Client: The target is an HTH arsR-type domain-containing protein, with this sequence: MASRTSSPLVHPDTDDLDLFKIMSALTDETRLTIVVTLSVSPGLACSGFTQDVTASVLTRHFRVLREAGLIRQHDVGTRRFNTLRKEDLDQRFPGLLDLVLKESVGRVEPYVNAESA

The starting minibinder is: MSLSELIKNASDEELEALVAAAAKERGGLSEREYRLGVIMFIYSLKQKKKNGDFSEKSVKKAFERFLKIFDDAAKQ

Co-folded model of the target and the binder:
């Protein structure tokens, strides 16, 4: 492990979330699609996500979402998992995430990995 | 009619009018993207009202920040 500052990552608390930063993060079709995907498939936004966007571009989009406070990223080994910070968002901005999803579901198709069972 | 007055009592019909006006004025984004942005902006102004930070100057500044988000998103 290269990092030695694992005790309190300076992560904006729920009180530090900024609505305009969230707004900016969601004014992009790819990031909106990622959020919608995570809302119906928590924990599936890993490797093999989509092939239309390069890994570096995708990594940048996840960083924007993380810095806005919309997602939490968590590393397990070599894999990076993403989950919506739904409870934090509901606590700080009651009803906001629900509004976003209501206006997006049915109009933005979630990414669906073609995984053969 | 002032922006603050419109936002105070925005109905679904008034929201649709704002979305349509924003889309007509700016372009570059889908109507869905404009609608979402307007909805979140209205949400932000209701928060300001609850927090007692609702003045014409504060609302105008928030509106300018909001418009800049659209301009930046349309640019890339």
């Amino acid at each position: 492990m290269a990092s030695r500052t694992s005790s309190p990552l300076v992560h904006p608390d729920t009180d530090d979330l900024d609505l305009f930063k969230i707004m900016s993060a969601l004014t992009d079709e790819t990031r909106l699609t990622i959020v919608v995907t995570l809302s119906v498939s928590p924990g599936l936004a890993c490797s093999g996500f989509t092939q239309d966007v390069t890994a570096s571009v995708l990594t940048r989009h996840f960083r924007v979402l993380r810095e806005a406070g919309l997602i939490r990223q968590h590393d397990v080994g070599t894999r990076r998992f993403n989950t919506l910070r739904k409870e934090d968002l509901d606590q700080r901005f009651p009803g906001l995430l629900d509004l976003v999803l209501k206006e997006s579901v049915g109009r933005v198709e979630p990414y669906v990995n073609a995984e053969s069972a | 009619m002032s922006l603050s007055e419109l936002i105070k009592n925005a109905s679904d019909e008034e929201l649709e009018a704002l979305v349509a006006a924003a889309a007509k004025e700016r372009g570059g984004l889908s109507e869905r993207e404009y609608r979402l942005g307007v909805i979140m902006f209205i949400y932000s102004l209701k928060q300001k009202k609850k927090n007692g930070d609702f003045s014409e100057k504060s609302v105008k500044k928030a509106f300018e920040r909001f418009l800049k988000i659209f301009d930046d998103a349309a640019k890339q």

All structures and binding effects here are computed, not measured.

In the binder, E33 sits against the target's like-charged E29, while R65 forms a salt bridge with target D18 and touches F20. Do E33Y and R65K leave binding intact?

Consultant: Yes, predicted binding is essentially untouched, and the starting design remains the baseline. Y33 contacts target D28 and E29, hydrogen-bonding to the latter's backbone. K65 keeps F20 but loses the salt bridge, so a gain and a loss may cancel.

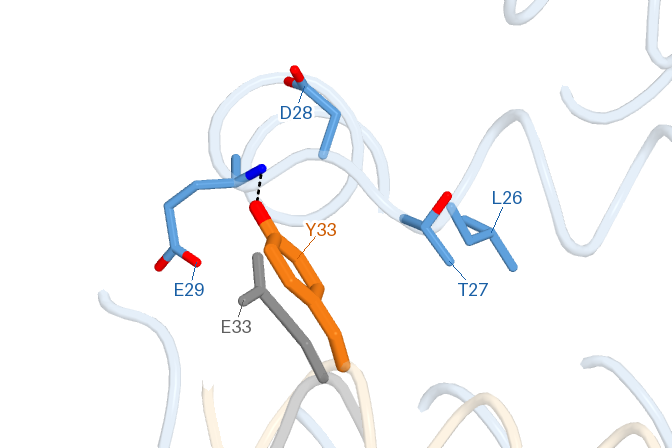
E33Y beside target D28 and E29, with the old side chain gray, the new one orange and target residues blue. Each close-up shows one of several predicted models, with close polar atoms joined by dashes; the description keeps to bonds found in a majority of the models.

Client: Binder R35 pairs with target E103. Is R35I, together with R65P, likely to be harmful?

Consultant: Yes, likely very harmful: no reliable binding arrangement emerges. Neither replacement can form a salt bridge, and proline probably disrupts the binder's fourth helix.

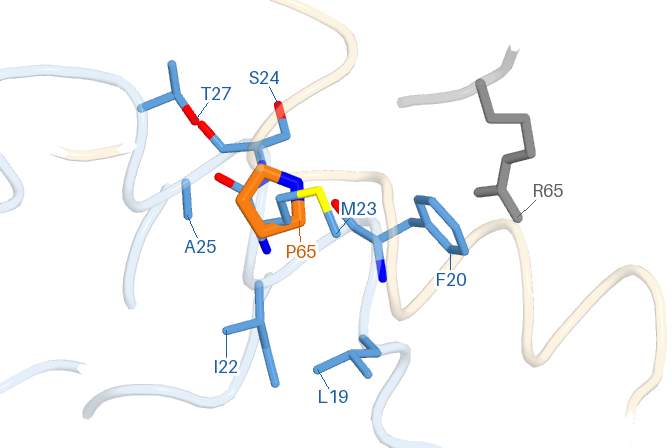
R65P overlaid on the baseline pose, near target F20, M23 and S24.

Client: Binder L36 rests against target L32 and V100. Does L36F with R65L weaken or strengthen the association?

Consultant: It weakens it sharply in the prediction, leaving the binder's placement uncertain. Leucine cannot pair with target D18, and the ring may fit awkwardly, but neither swap is isolated.

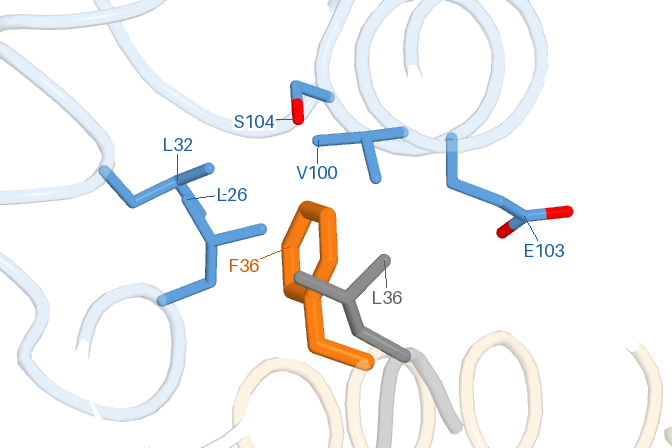
L36F among target L26, L32, V100 and E103.

Client: Binder I39 lies against target L99 and E103. What happens if we go with I39F, plus R35T at the salt bridge to E103?

Consultant: Predicted binding gets weaker. F39 keeps both neighbors, but T35 hardly reaches E103. The lost charge pair may outweigh new contacts from binder E33 and Q47 to target D28 and F93, respectively.

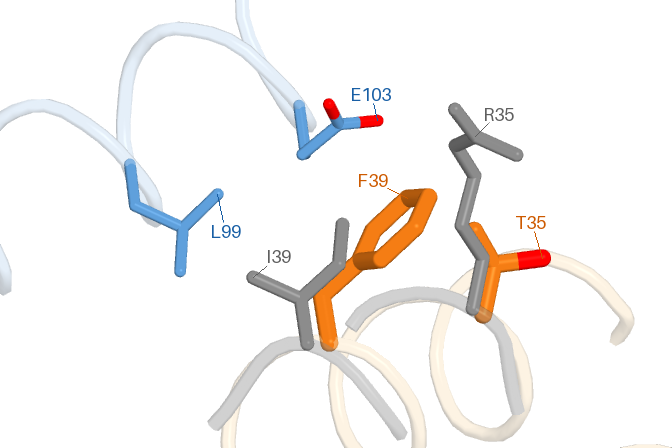
I39F and R35T beside target L99 and E103.

Client: Binder Q47 only grazes target R92 and F93, while I69 contacts target F20, M23, S24 and T27. Should Q47I with I69Y be avoided?

Consultant: Yes, predicted binding drops steeply, with no dependable pose. Tyrosine may be too bulky against that target helix, though Q47I could contribute.

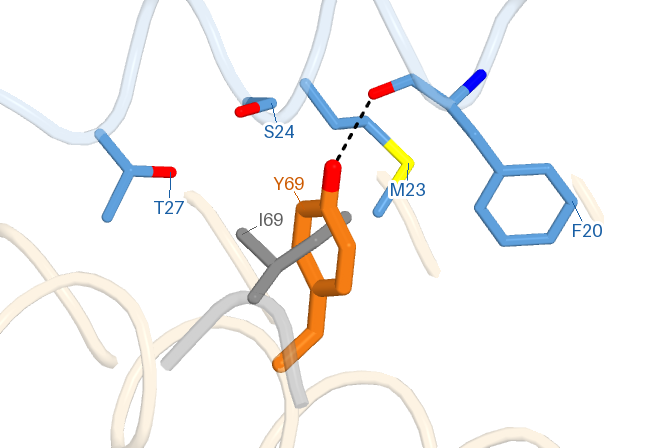
I69Y against target F20, M23, S24 and T27.

Client: Binder S30, in a loop, brushes target E29. Does S30E, with R35Y at the E103 salt bridge, make this a better binder?

Consultant: No, a far worse one by prediction, without a convincing complex. Adding negative charge and removing positive charge probably both sit badly near these target glutamates.

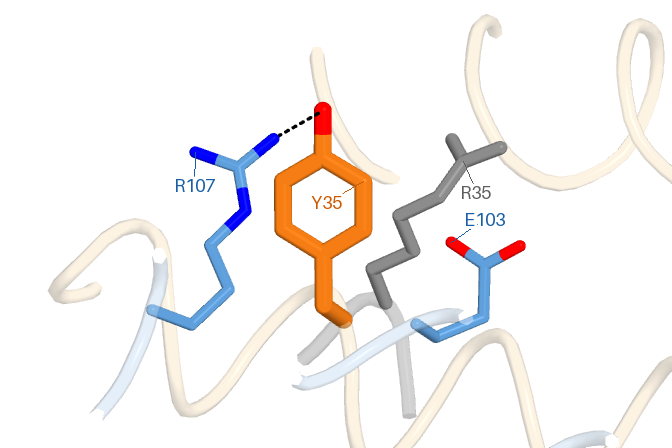
R35Y near target E103 and R107.

Client: Binder I39 touches target L99 and E103, and I69 touches the stretch from F20 to T27. Do I39K and I69V leave binding intact?

Consultant: Yes, and they improve predicted binding, so this variant becomes the baseline. K39 keeps both neighbors, while V69 gives up only F20. Binder L36 gains target E103, and binder M40 loses V100. Lysine plausibly suits a spot that is both greasy and acidic, with its carbon chain by L99 and its charge near E103, but the swaps share the credit.

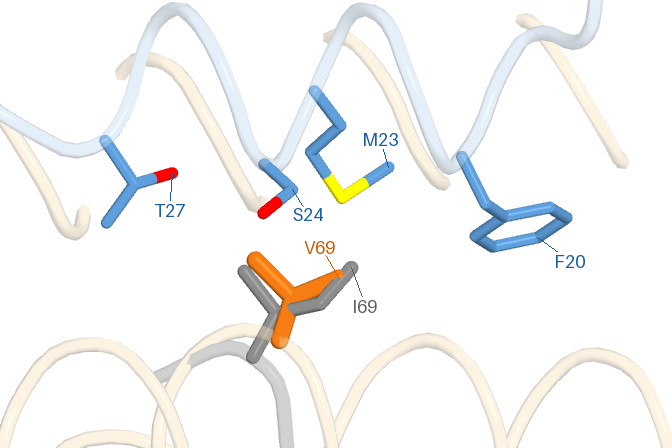
I69V beside target F20, M23, S24 and T27.

Client: Binder L36 now touches target L32, V100 and E103. Binder Y43 nestles among target L19, F93, P94 and L96, hydrogen-bonding to the backbone of F93 and P94. Is L36Y with Y43M likely to be harmful?

Consultant: Yes, likely severely so, and no trustworthy pose remains. Methionine lacks tyrosine's ring and hydroxyl, while Y36 may crowd its neighbors.

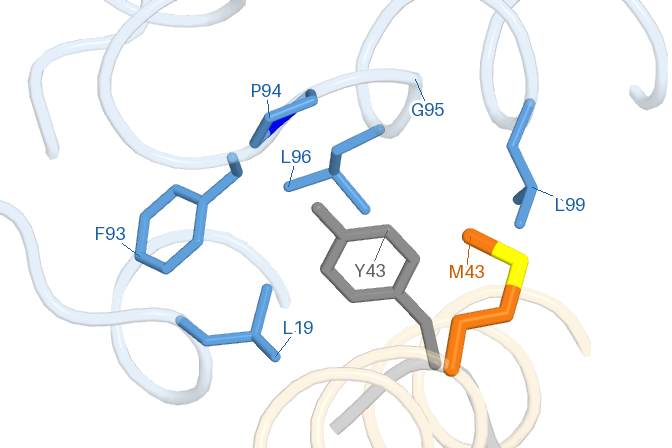
Y43M overlaid on the baseline pose, among target L19, F93, P94 and L96.

Client: Does L36R, at that same binder leucine, with R65K at the bridge to target D18, weaken or strengthen the association?

Consultant: It weakens it greatly in the model, which cannot place the binder with confidence. R65K was tolerated alongside E33Y, so suspicion falls on putting arginine's charge against the target's hydrophobic L32 and V100.

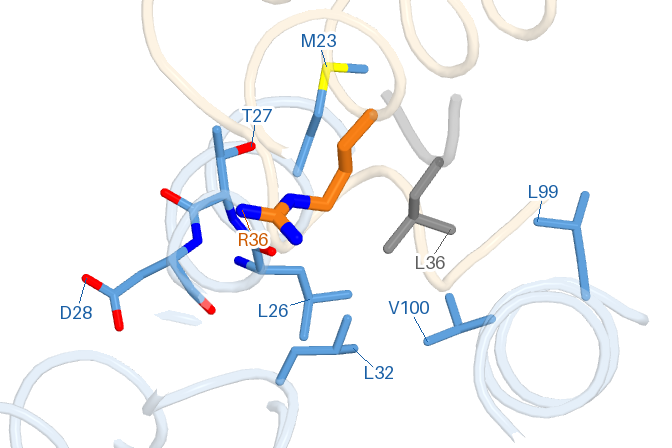
L36R overlaid on the baseline pose, near target L26, L32 and V100.

Client: In the baseline, binder R32 pairs with target E29, touches L32, R107 and V108, and hydrogen-bonds to R107's backbone. Binder G37 scarcely meets target M23. What happens with R32G and G37L?

Consultant: Predicted binding improves, and both swaps enter the baseline. G32 retains only a hydrogen bond to target R107, through its own backbone. L37 reaches target M23 and T27, and binder M40 regains V100. Leucine may fill space that glycine left empty, though its effect is not separated from that of R32G.

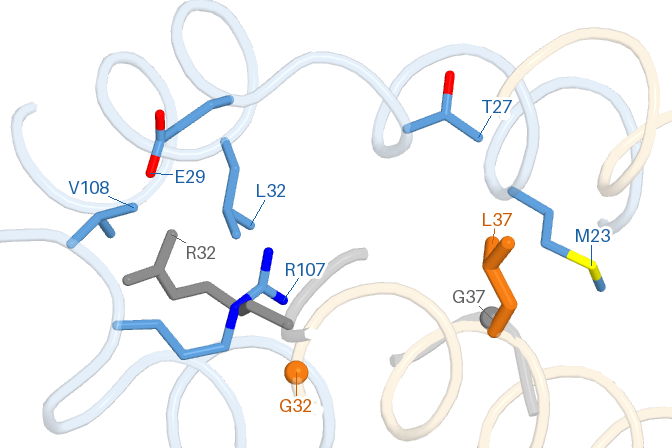
R32G and G37L with target M23, T27, E29 and R107.

Client: Binder F41 contacts target F20 and M23, while D72 has no lasting target contact. Should F41L with D72E be avoided?

Consultant: Yes, predicted binding drops. L41 keeps only F20, binder M40 loses target V100, and binder S44 loses target L19. E72 still makes no stable contact. Thinner packing might matter, but this pair cannot show which swap is responsible.

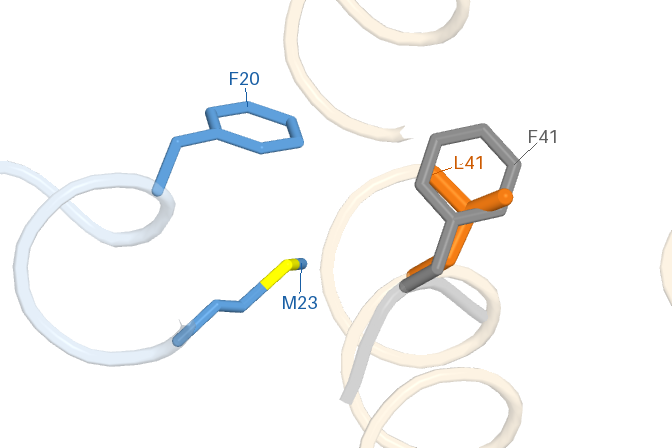
F41L beside target F20 and M23.

Client: Binder F66 touches target M23. Does F66Y, with L36Q at the leucine beside target V100, make this a better binder?

Consultant: No, it is predicted to be much worse, with no well-defined complex. Both swaps add polar groups to largely hydrophobic contacts, where they may lack hydrogen-bond partners.

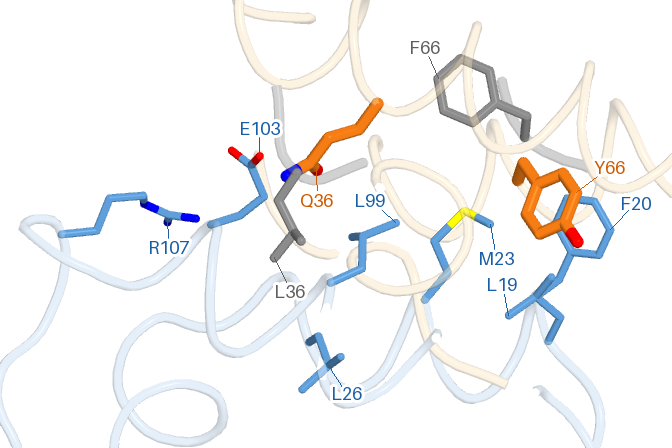
L36Q and F66Y overlaid on the baseline pose, near target M23, L26 and E103.

Client: Binder A21, in the second helix, makes no consistent target contact. Does A21K leave binding intact when paired with F41L, at the ring touching target F20 and M23?

Consultant: Yes, and predicted binding improves greatly, making this the baseline. L41 again keeps only F20, and K21 has no consistent contact either. Binder Y43 gains target L99, while binder M40 loses V100. Since F41L fared worse with D72E, its partner seems to matter. Lysine might help the binder's fold or overall charge, but the contacts do not explain the gain.

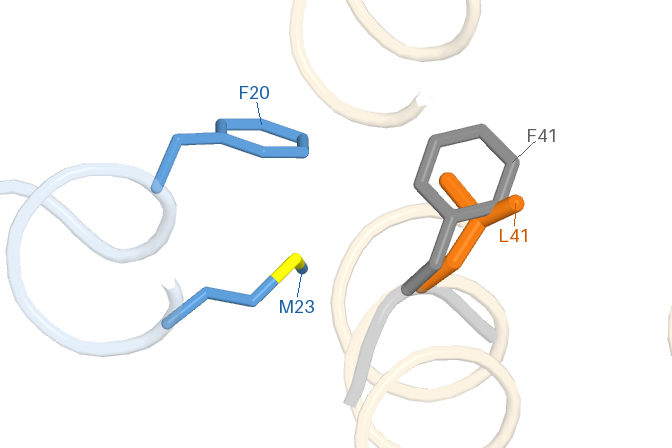
F41L next to target F20 and M23.

Client: Binder Y43 now touches target L19, F93, P94, L96 and L99, with its backbone-directed hydrogen bonds intact. Binder Q76 skims target T27 and D28. Is Y43L with Q76H likely to be harmful?

Consultant: Yes, likely very harmful. L43 touches only target G95 and L96 and loses the hydrogen bonds, while H76 makes no steady contact. Binder V69 gains target F20, but binder G32, M40 and A62 lose R107, I22 and F20, respectively. Removing the tyrosine probably unseats a wider area.

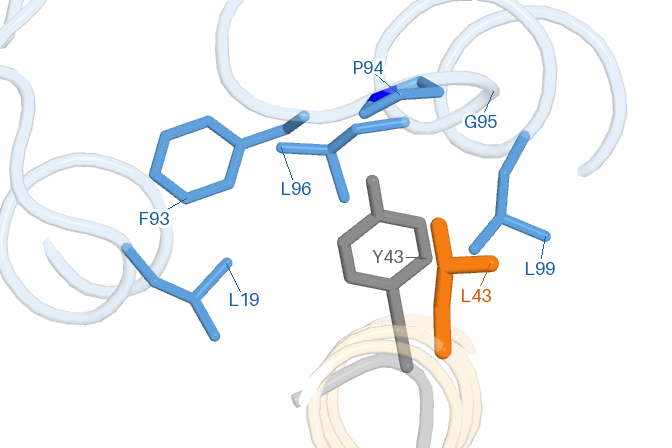
Y43L among target L19, F93, P94, G95, L96 and L99.

Client: In this baseline, binder K39 lies against target L99 and forms a salt bridge with E103. Does K39L, with Y43N at that tyrosine, weaken or strengthen the association?

Consultant: It weakens it drastically in the prediction, and no credible pose survives. Leucine cannot make the charge pair, and asparagine is probably too small and polar for the tyrosine's pocket.

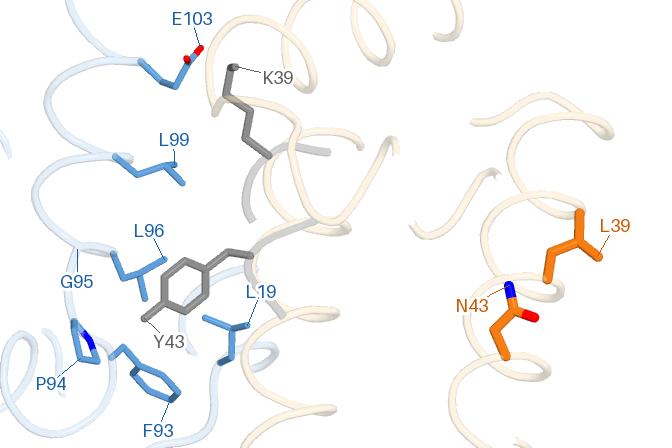
Y43N and K39L overlaid on the baseline pose, near target F93, P94, L99 and E103.

Client: What happens if we go with K39S at that salt bridge, and Q76N at the binder's lightly touching tail?

Consultant: Predicted binding gets much weaker. S39 still touches target L99 and E103, but offers E103 a hydrogen bond in place of the salt bridge. N76 has no persistent contact. As Q76 touched so little, losing lysine's charge and length is the likelier cause.

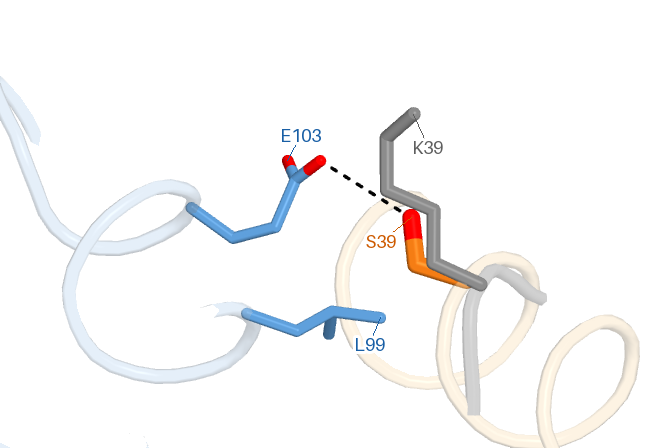
K39S beside target L99 and E103.

Client: Binder L36 currently touches target V100 and E103, and Y43 hydrogen-bonds to the target's F93 and P94. Should L36F with Y43F be avoided?

Consultant: Yes, predicted binding drops, though less than with the other Y43 variants. F43 keeps most hydrophobic neighbors but loses the hydrogen bonds, and F36 trades target E103 for L26. The binder's K39 salt bridge, G32 hydrogen bond and M40 contact with target I22 also disappear. The ring may preserve part of tyrosine's role, though L36F clouds the comparison.

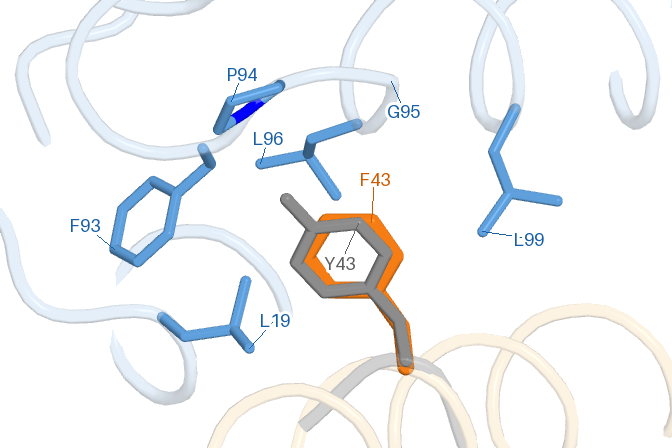
Y43F among target L19, F93, G95, L96 and L99.

Client: Binder A73 rests on target T27. Does A73V, with K39P at the bridge to target E103, make this a better binder?

Consultant: No, a far worse one in the prediction. V73 keeps T27, and P39 touches L99 and E103 without the salt bridge. Binder L36 shifts from target E103 to L26, Y43 loses target L99, and F66 loses target M23. Proline probably distorts the binder's third helix as well as removing the charge.

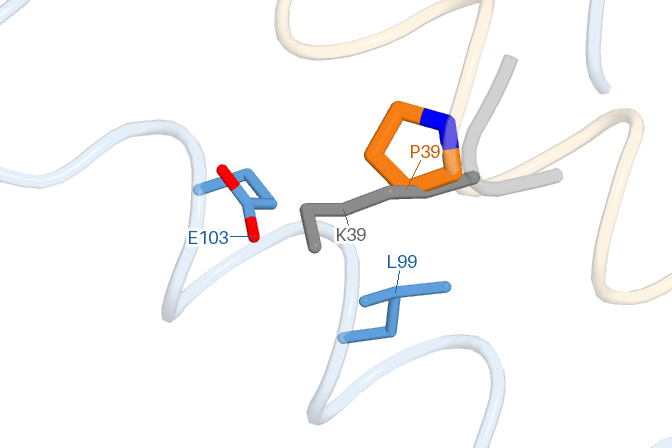
K39P beside target L99 and E103.

Client: Which design comes out best overall?

Consultant: The one carrying A21K, R32G, G37L, I39K, F41L and I69V. It is predicted to bind far better than the start, with a confidently modelled interface. Its sequence is: MSLSELIKNASDEELEALVAKAAKERGGLSEGEYRLLVKMLIYSLKQKKKNGDFSEKSVKKAFERFLKVFDDAAKQ

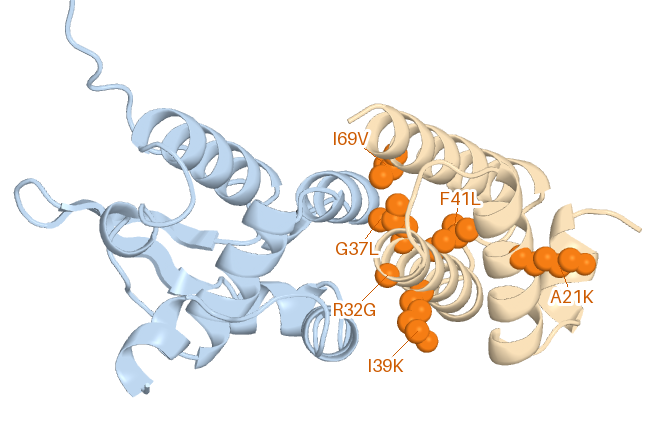
The whole final complex, with the target pale blue, the binder pale orange and side chains that differ from the start as orange spheres.

Client: What does this target want from a binder?

Consultant: The predictions favor a hydrophobic face on the binder's third and fourth helices, with well-placed polar groups. Binder Y43 supplies a ring among target L19, F93, L96 and L99, plus hydrogen bonds to the target backbone. Binder L36 suits target V100, and K39 spans target L99 and E103. Binder L37, M40, L41, F66 and V69 cover the target's F20 and M23 patch, flanked by the small A62 and A73. Binder R65 pairs with target D18, and G32 holds R107 through its backbone. The predictions also favor A21K with F41L, for unclear reasons.

They disfavor replacing binder Y43 or L36, removing positive charge at 35 or 39, placing a bulky ring at 69, or putting proline in the interface helices. Because every variant pairs two swaps, each preference for a single position remains an inference.